The starting design was a 75-residue helical minibinder set against acyl carrier protein from the Sinorhizobium/Ensifer group.

Target sequence: MSDHQLYLSQVADVIRELFDEYDGPITLETTARDVPQWDSLSNVRLMVLIEQELAVRFSTAEVQGFKNLGSLIDAVVKRKQN

Starting design: SEEESVAEAVRKVILTGDASLSELYNLKGRLENIVANYEAKLADGTITEEEKLAYKQFQFYLAFIKSQITKKENQ

Predicted starting complex, target first:
Amino acid sequence: MSDHQLYLSQVADVIRELFDEYDGPITLETTARDVPQWDSLSNVRLMVLIEQELAVRFSTAEVQGFKNLGSLIDAVVKRKQN
Amino acid sequence: SEEESVAEAVRKVILTGDASLSELYNLKGRLENIVANYEAKLADGTITEEEKLAYKQFQFYLAFIKSQITKKENQ
């Protein structure tokens, strides 16, 4: 299993737990627009939960700059390599 | 810095769910000050692109803390 697939699986678990009415796909292309429960307020909670689950910390600028889960996971991979 | 300290406090509220109304109102005021400082930079044209992203994030933190106050006052 690639590092991206591992981290995507972990992030997906957090998303499913927090957004428990969503049963659609969770992929590297997934954005908040795809998940009805995922709004600006729940994004605050989601990012903190992801940081705890994956043992990483994002800057405030990074959080606002993520295009999709792929860009979030790219940031995780980069931090874990060092 | 005050921004880092406030962000850590918001994180703690999210992770523990254990903040008093007094603590939430303290965070609200600190977040309002941070946001006001960014709004001043926006108004006088000195805000950077990185600062615009931080500004947006602190607006979200403020909105989140306000929602927590409303929840606690309605219980």
């Amino acid at each position: 299993m690639s590092d991206h697939q591992l981290y995507l699986s972990q992030v997906a678990d957090v998303i499913r737990e927090l957004f428990d009415e969503y049963d659609g796909p969770i992929t590297l292309e997934t954005t908040a627009r795809d998940v009805p429960q995922w709004d600006s307020l729940s994004n605050v909670r989601l990012m903190v939960l992801i940081e705890q689950e994956l043992a990483v910390r994002f800057s405030t600028a990074e959080v606002q700059g993520f295009k999709n889960l792929g860009s979030l996971i790219d940031a995780v991979v980069k931090r874990k390599q060092n | 810095s005050e921004e880092e300290s406030v962000a850590e406090a918001v994180r703690k509220v999210i992770l523990t769910g254990d903040a008093s109304l007094s603590e939430l109102y303290n965070l609200k005021g600190r977040l309002e000050n941070i946001v006001a400082n960014y709004e001043a930079k926006l108004a006088d044209g000195t805000i950077t692109e990185e600062e615009k992203l931080a500004y947006k994030q602190f607006q979200f933190y403020l909105a989140f803390i306000k929602s927590q106050i409303t929840k606690k006052e309605n219980q």

All structures and binding effects described here were predicted by computation, and none was measured in a laboratory.

The binder faced the target with its first and third helices. On helix 1, E8 and R11 formed salt bridges with target R57 and E51, respectively, while I14 and L15 covered the stretch around target V48. On helix 3, L53, K56, Q57, F58 and F60 gathered around target T60 and Q64, and Y61 and F64 rested against target V44. Binder K71 lay near the like charge of target R45.

Round 1 tried F64V on helix 3, and computed binding went down sharply. The phenylalanine had lain across target V44 and R45; with valine, the binder could not be placed reliably. A short, branched side chain probably lost the ring's reach without offering anything to the arginine.

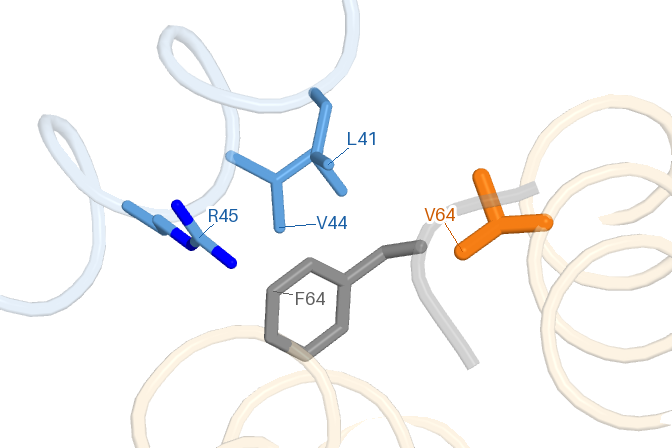
F64V beside target L41, V44 and R45, with the old side chain in gray, the new one in orange and target residues in blue. In every panel, a dashed line is a polar contact in that particular model; the text follows the consensus of the predictions, so the two can differ.

Round 2 made the swap F64D, which ranked far higher than the start and became the best design so far. Aspartate traded the ring's contacts with target V44 and R45 for a salt bridge to R45, and that charge pairing may explain why it fared so differently from the similarly small valine. Elsewhere, the backbone of binder L53 gained a hydrogen bond to target Q64 and binder F60 reached V44, while binder R11, I14 and Q57 each lost some packing.

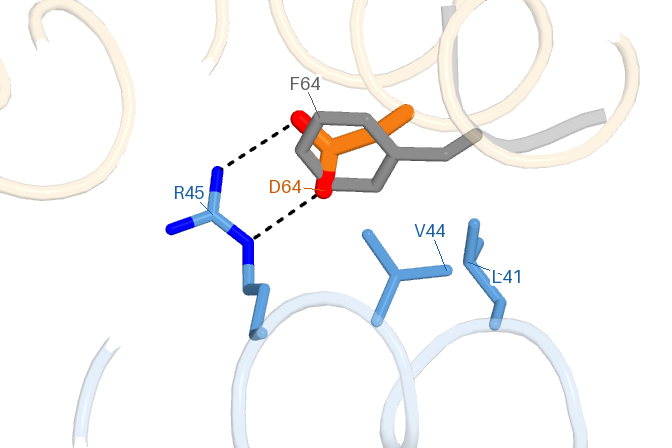
F64D with target L41, V44 and R45.

In round 3, F60D was expected to enhance affinity further, and it was kept. This helix 3 ring had touched target S40 and V44, whereas aspartate met only V44. Binder R11 regained target V48, and the backbone hydrogen bond from binder L53 disappeared. These contacts did not clearly explain the gain, though a small polar group may suit the surroundings of target S40 and Q64.

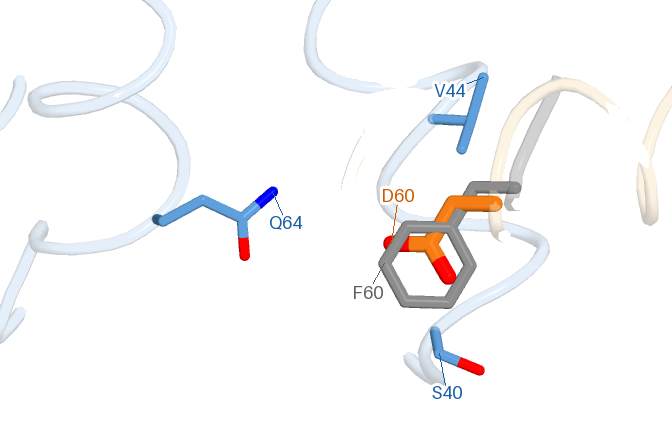
F60D among target S40, V44 and Q64.

Round 4 introduced Q68E on helix 3, and the variant ranked far lower. The glutamine had only grazed target R45, and the glutamate version had no dependable binding position. An acid near an arginine might look attractive, and the contacts did not reveal why this one cost so much.

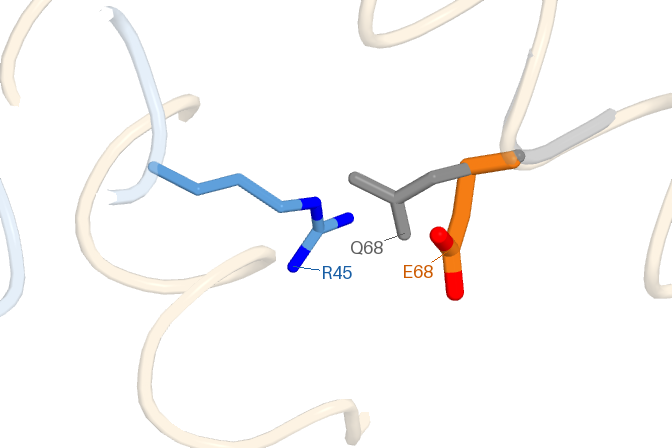
Q68E near target R45, with the variant laid onto the earlier design's pose.

With R11K in round 5, computed binding was essentially unchanged, so arginine stayed. From helix 1, it had paired with target E51 and leaned on target V48 and R57, despite sharing the latter's charge. Lysine lost the packing against R57 but remained near it, keeping the salt bridge and the V48 contact. Either long, positive side chain appeared to serve.

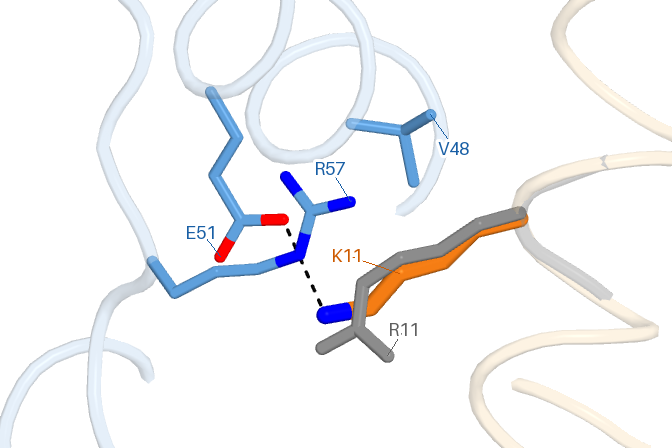
R11K with target V48, E51 and R57.

Round 6 tested R11Y, which was expected to reduce affinity greatly. No trustworthy bound arrangement emerged. Tyrosine could not replace the salt bridge to target E51, and its rigid ring may have fitted poorly where a flexible chain had run alongside target V48 and R57.

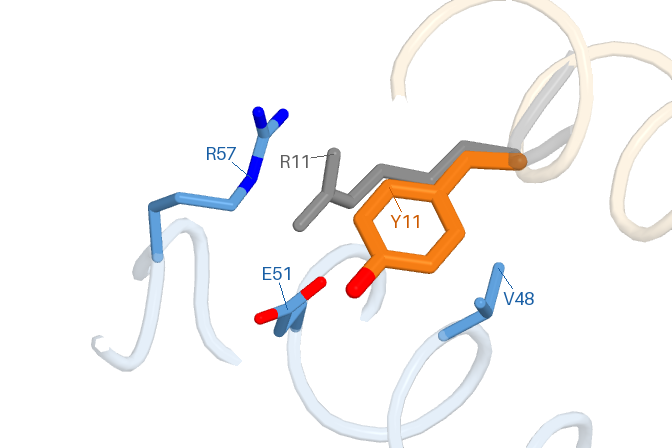
R11Y overlaid on the earlier design's pose, beside target V48, E51 and R57.

Round 7 combined V6A with D64F; computed binding went up, and both swaps were carried forward. Position 6 on helix 1 had no lasting contact with the target before or after. The restored F64 gave up the salt bridge to target R45 and again lay across V44 and R45. Binder I14 picked up target V44 as binder D60 let go of it, and binder Q57 settled against target Q64. Neither swap could be credited alone: alanine may have steadied its helix, or the preference at position 64 may have changed once position 60 was acidic.

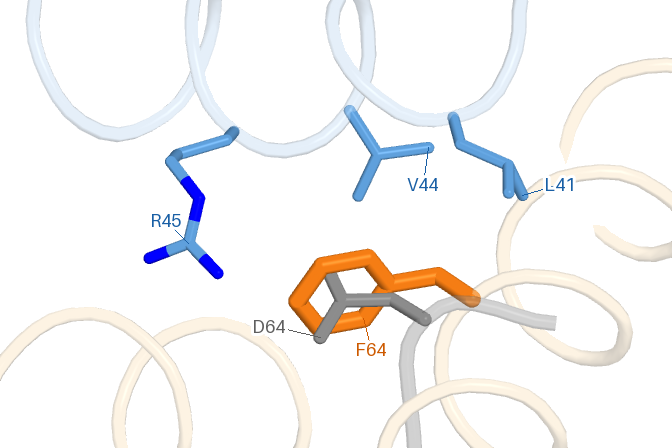
D64F with target L41, V44 and R45.

Round 8 paired R11Y with Y61M and ranked far below the best design so far. Binder R11 had bridged to target E51 and binder Y61 had covered target V44, but the new complex was too uncertain to read. R11Y had already been damaging alone, so the methionine's effect remained unknown.

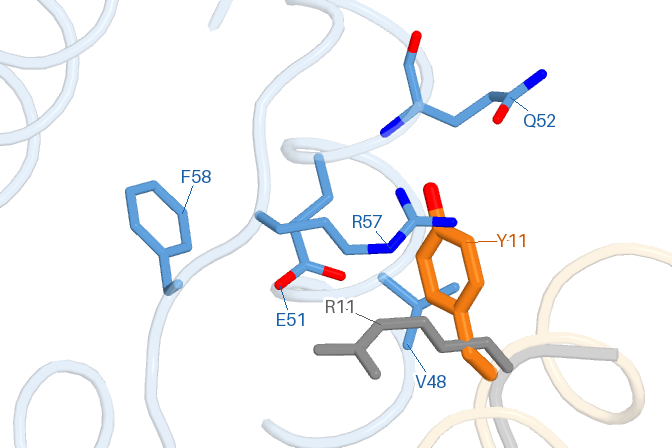
R11Y laid onto the earlier design's pose, with target V48, E51, Q52, R57 and F58.

In round 9, Y61W on helix 3 sent computed binding steeply down. Tryptophan still met target V44, as tyrosine had, but packing was lost between binder Q57 and target Q64 and between binder F64 and target R45. The larger ring may have lifted its neighbors on the helix away from the surface.

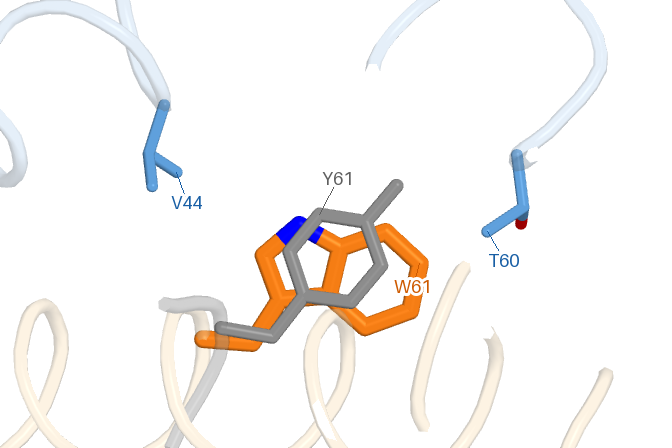
Y61W beside target V44 and T60.

Round 10 brought V10I on helix 1, which ranked higher and was retained. Both valine and isoleucine only brushed target V44, but binder Y61 now reached target T60 as well. The benefit was probably indirect, with the extra carbon adjusting how the binder's helices sat together.

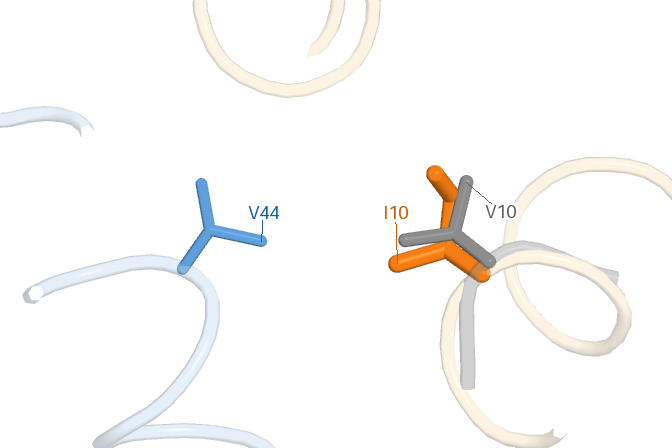
V10I near target V44.

R11N, in round 11, was expected to reduce affinity. Asparagine kept the contact with target V48 but lost both the salt bridge to target E51 and the packing against target R57. Relief from the like charge of R57 apparently did not repay those losses.

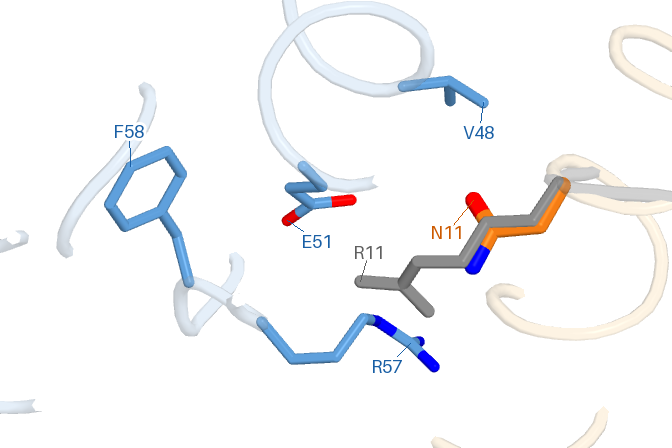
R11N with target V48, E51, R57 and F58.

Round 12 tried I14F on helix 1, and computed binding fell. Isoleucine had nestled among target V44, R45 and V48; phenylalanine kept R45 and V48 but reached L49 in place of V44. Binder L15 lost target Q52, while binder L53 gained target G65. The compact aliphatic side chain seemed the closer match for this patch.

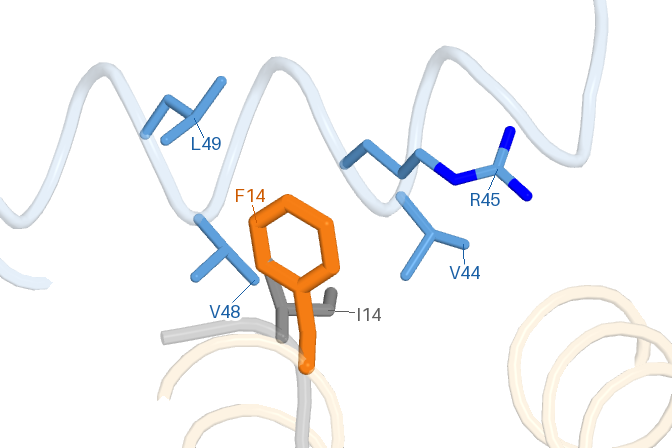
I14F against target V44, R45, V48 and L49.

The round 13 swap, Q57H on helix 3, ranked much lower. Glutamine had lain against target T60, V63 and Q64 and hydrogen-bonded to Q64. Histidine instead hydrogen-bonded to target S40 and touched N43 and Q64, and the whole binder shifted. Binder R11 and I14 left target V48 and met target V44 and L41, respectively. The flexible amide probably helped hold both helices in register.

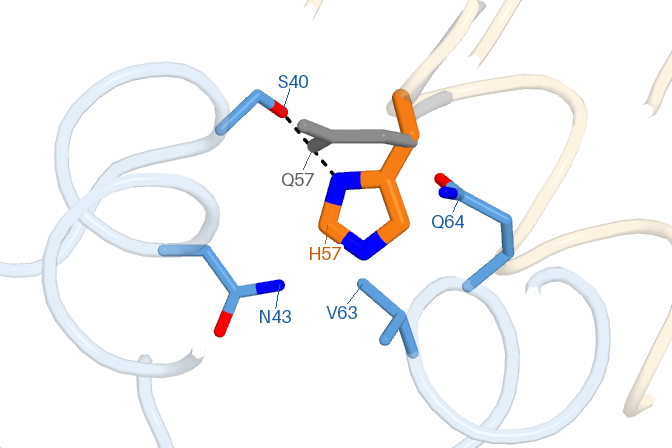
Q57H with target S40, N43, V63 and Q64, the old binder laid onto the new pose.

Round 14 tested Y61V, and computed binding dropped a long way. Valine retained target V44 but fell short of target T60. Binder F58 also lost T60, and binder D60 lost a hydrogen bond it had by then formed with target Q64. Together with the tryptophan result, this suggested a narrow size preference at position 61.

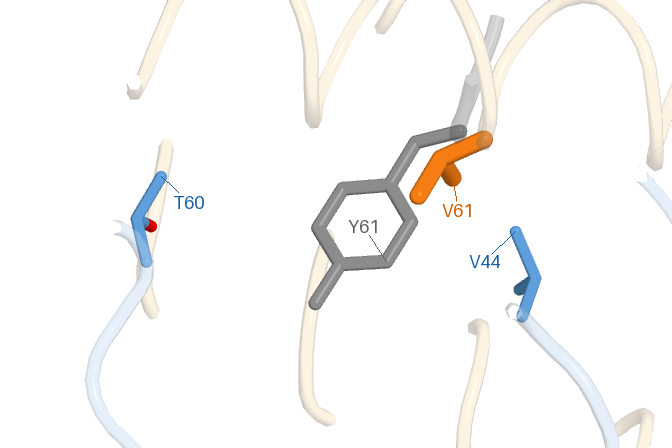
Y61V beside target V44 and T60.

In round 15, D60L ranked lower than the best design so far. Leucine rested on target S40 but could not keep the hydrogen bond to target Q64. Binder Q57 lost its packing against target V63 and Q64, and binder F58 parted from target T60. Aspartate had now outranked both phenylalanine and leucine, consistent with a preference for a small polar residue here.

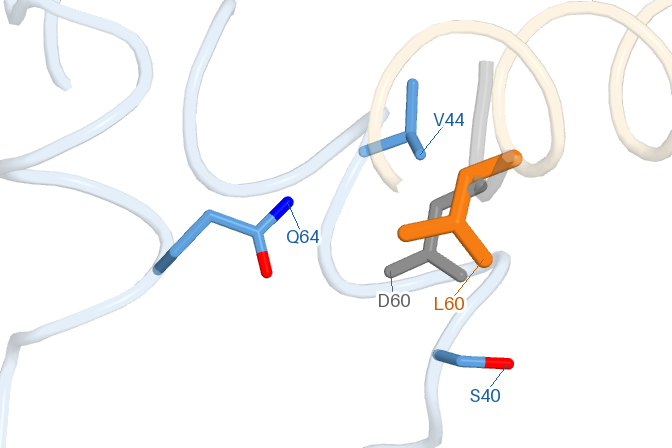
D60L among target S40, V44 and Q64.

Round 16 made A54W and F58H together on helix 3, a pair expected to reduce affinity severely. Binder A54 had skimmed target T60 and A61, and binder F58 had sat against T60; both replacements only grazed target Q64. The binder moved, gaining contacts such as binder E4 with T60, while its I14, L15 and L53 lost target V48, Q52 and A61, respectively. Added bulk, the loss of a hydrophobic ring, or both could have been responsible.

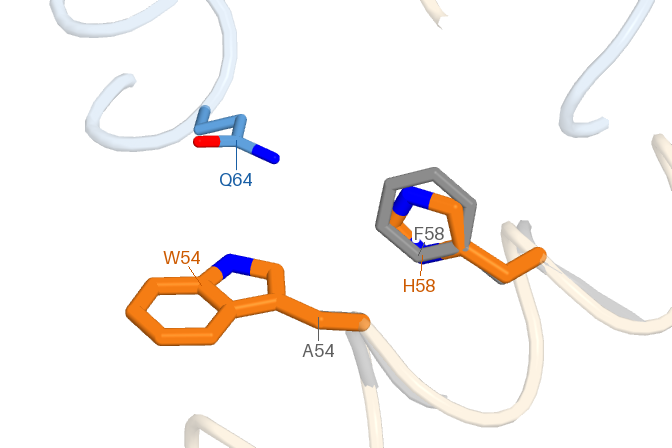
A54W and F58H near target Q64, with the old binder laid onto the new pose.

Round 17 introduced R11P, which ranked far lower. The prediction did not settle on a convincing complex. Proline removed the charge that had paired with target E51 and, lacking a backbone amide hydrogen, probably disturbed helix 1 as well.

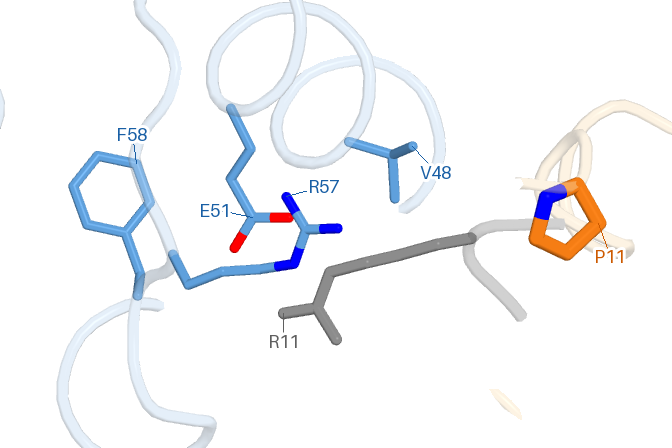
R11P superimposed on the earlier design's pose, with target V48, E51, R57 and F58.

Round 18 joined R11Y to E50V, and computed binding went down heavily. Binder E50, on helix 3, had made only glancing contact with target A61, and the variant's placement was too doubtful to assign new contacts. Loss of the bridge from binder R11 to target E51 was a plausible cause, since every design with Y11 had fared similarly, but the effect of E50V was not isolated.

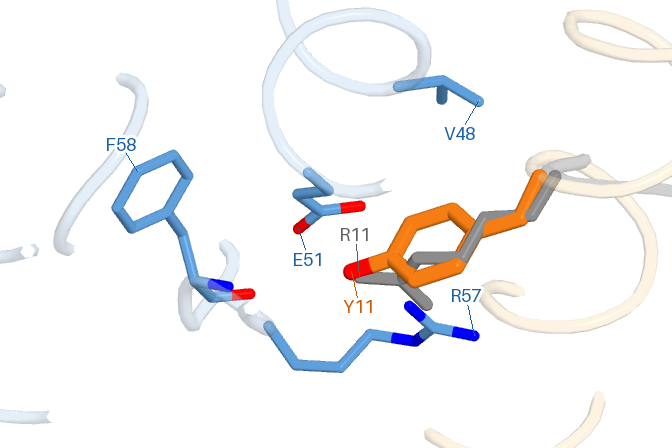
R11Y beside target V48, E51, R57 and F58, with the variant laid onto the earlier design's pose.

The best design overall came from round 10 and differed from the start by V6A, V10I and F60D, with position 64 back at phenylalanine. It ranked far higher than the start, and its interface was predicted with confidence.

Final design: SEEESAAEAIRKVILTGDASLSELYNLKGRLENIVANYEAKLADGTITEEEKLAYKQFQDYLAFIKSQITKKENQ

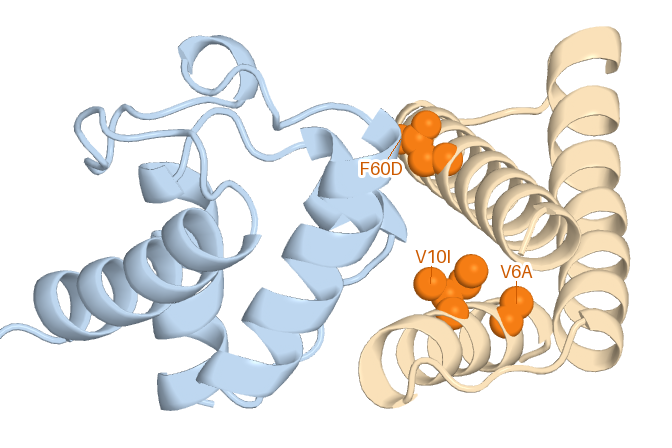
The whole final complex, with the target in pale blue, the binder in pale orange and side chains that differ from the start as orange spheres.

Against this target, the predictions favored closely sized hydrophobic side chains over target V44 and V48, flanked by polar partners. On binder helix 1, that meant arginine or lysine at position 11 to pair with target E51, isoleucine at 14 to sit among target V44, R45 and V48, and isoleucine at 10 on the fringe. Binder E8 and L15 met target R57 and the V48–Q52 stretch, respectively, though neither was varied.

On helix 3, they favored glutamine at 57 and aspartate at 60 to hydrogen-bond with target Q64, and tyrosine at 61 to span target V44 and T60, with binder F58 alongside. Binder position 64 could address target R45 with either a phenylalanine ring or an aspartate charge, the ranking depending on the accompanying swaps. The changes to avoid, by these predictions, were uncharged residues at binder position 11, bulkier aromatics at 14 or 61, valine at 61 or 64, histidine at 57, large hydrophobic residues at 60, glutamate at 68, and A54W together with F58H.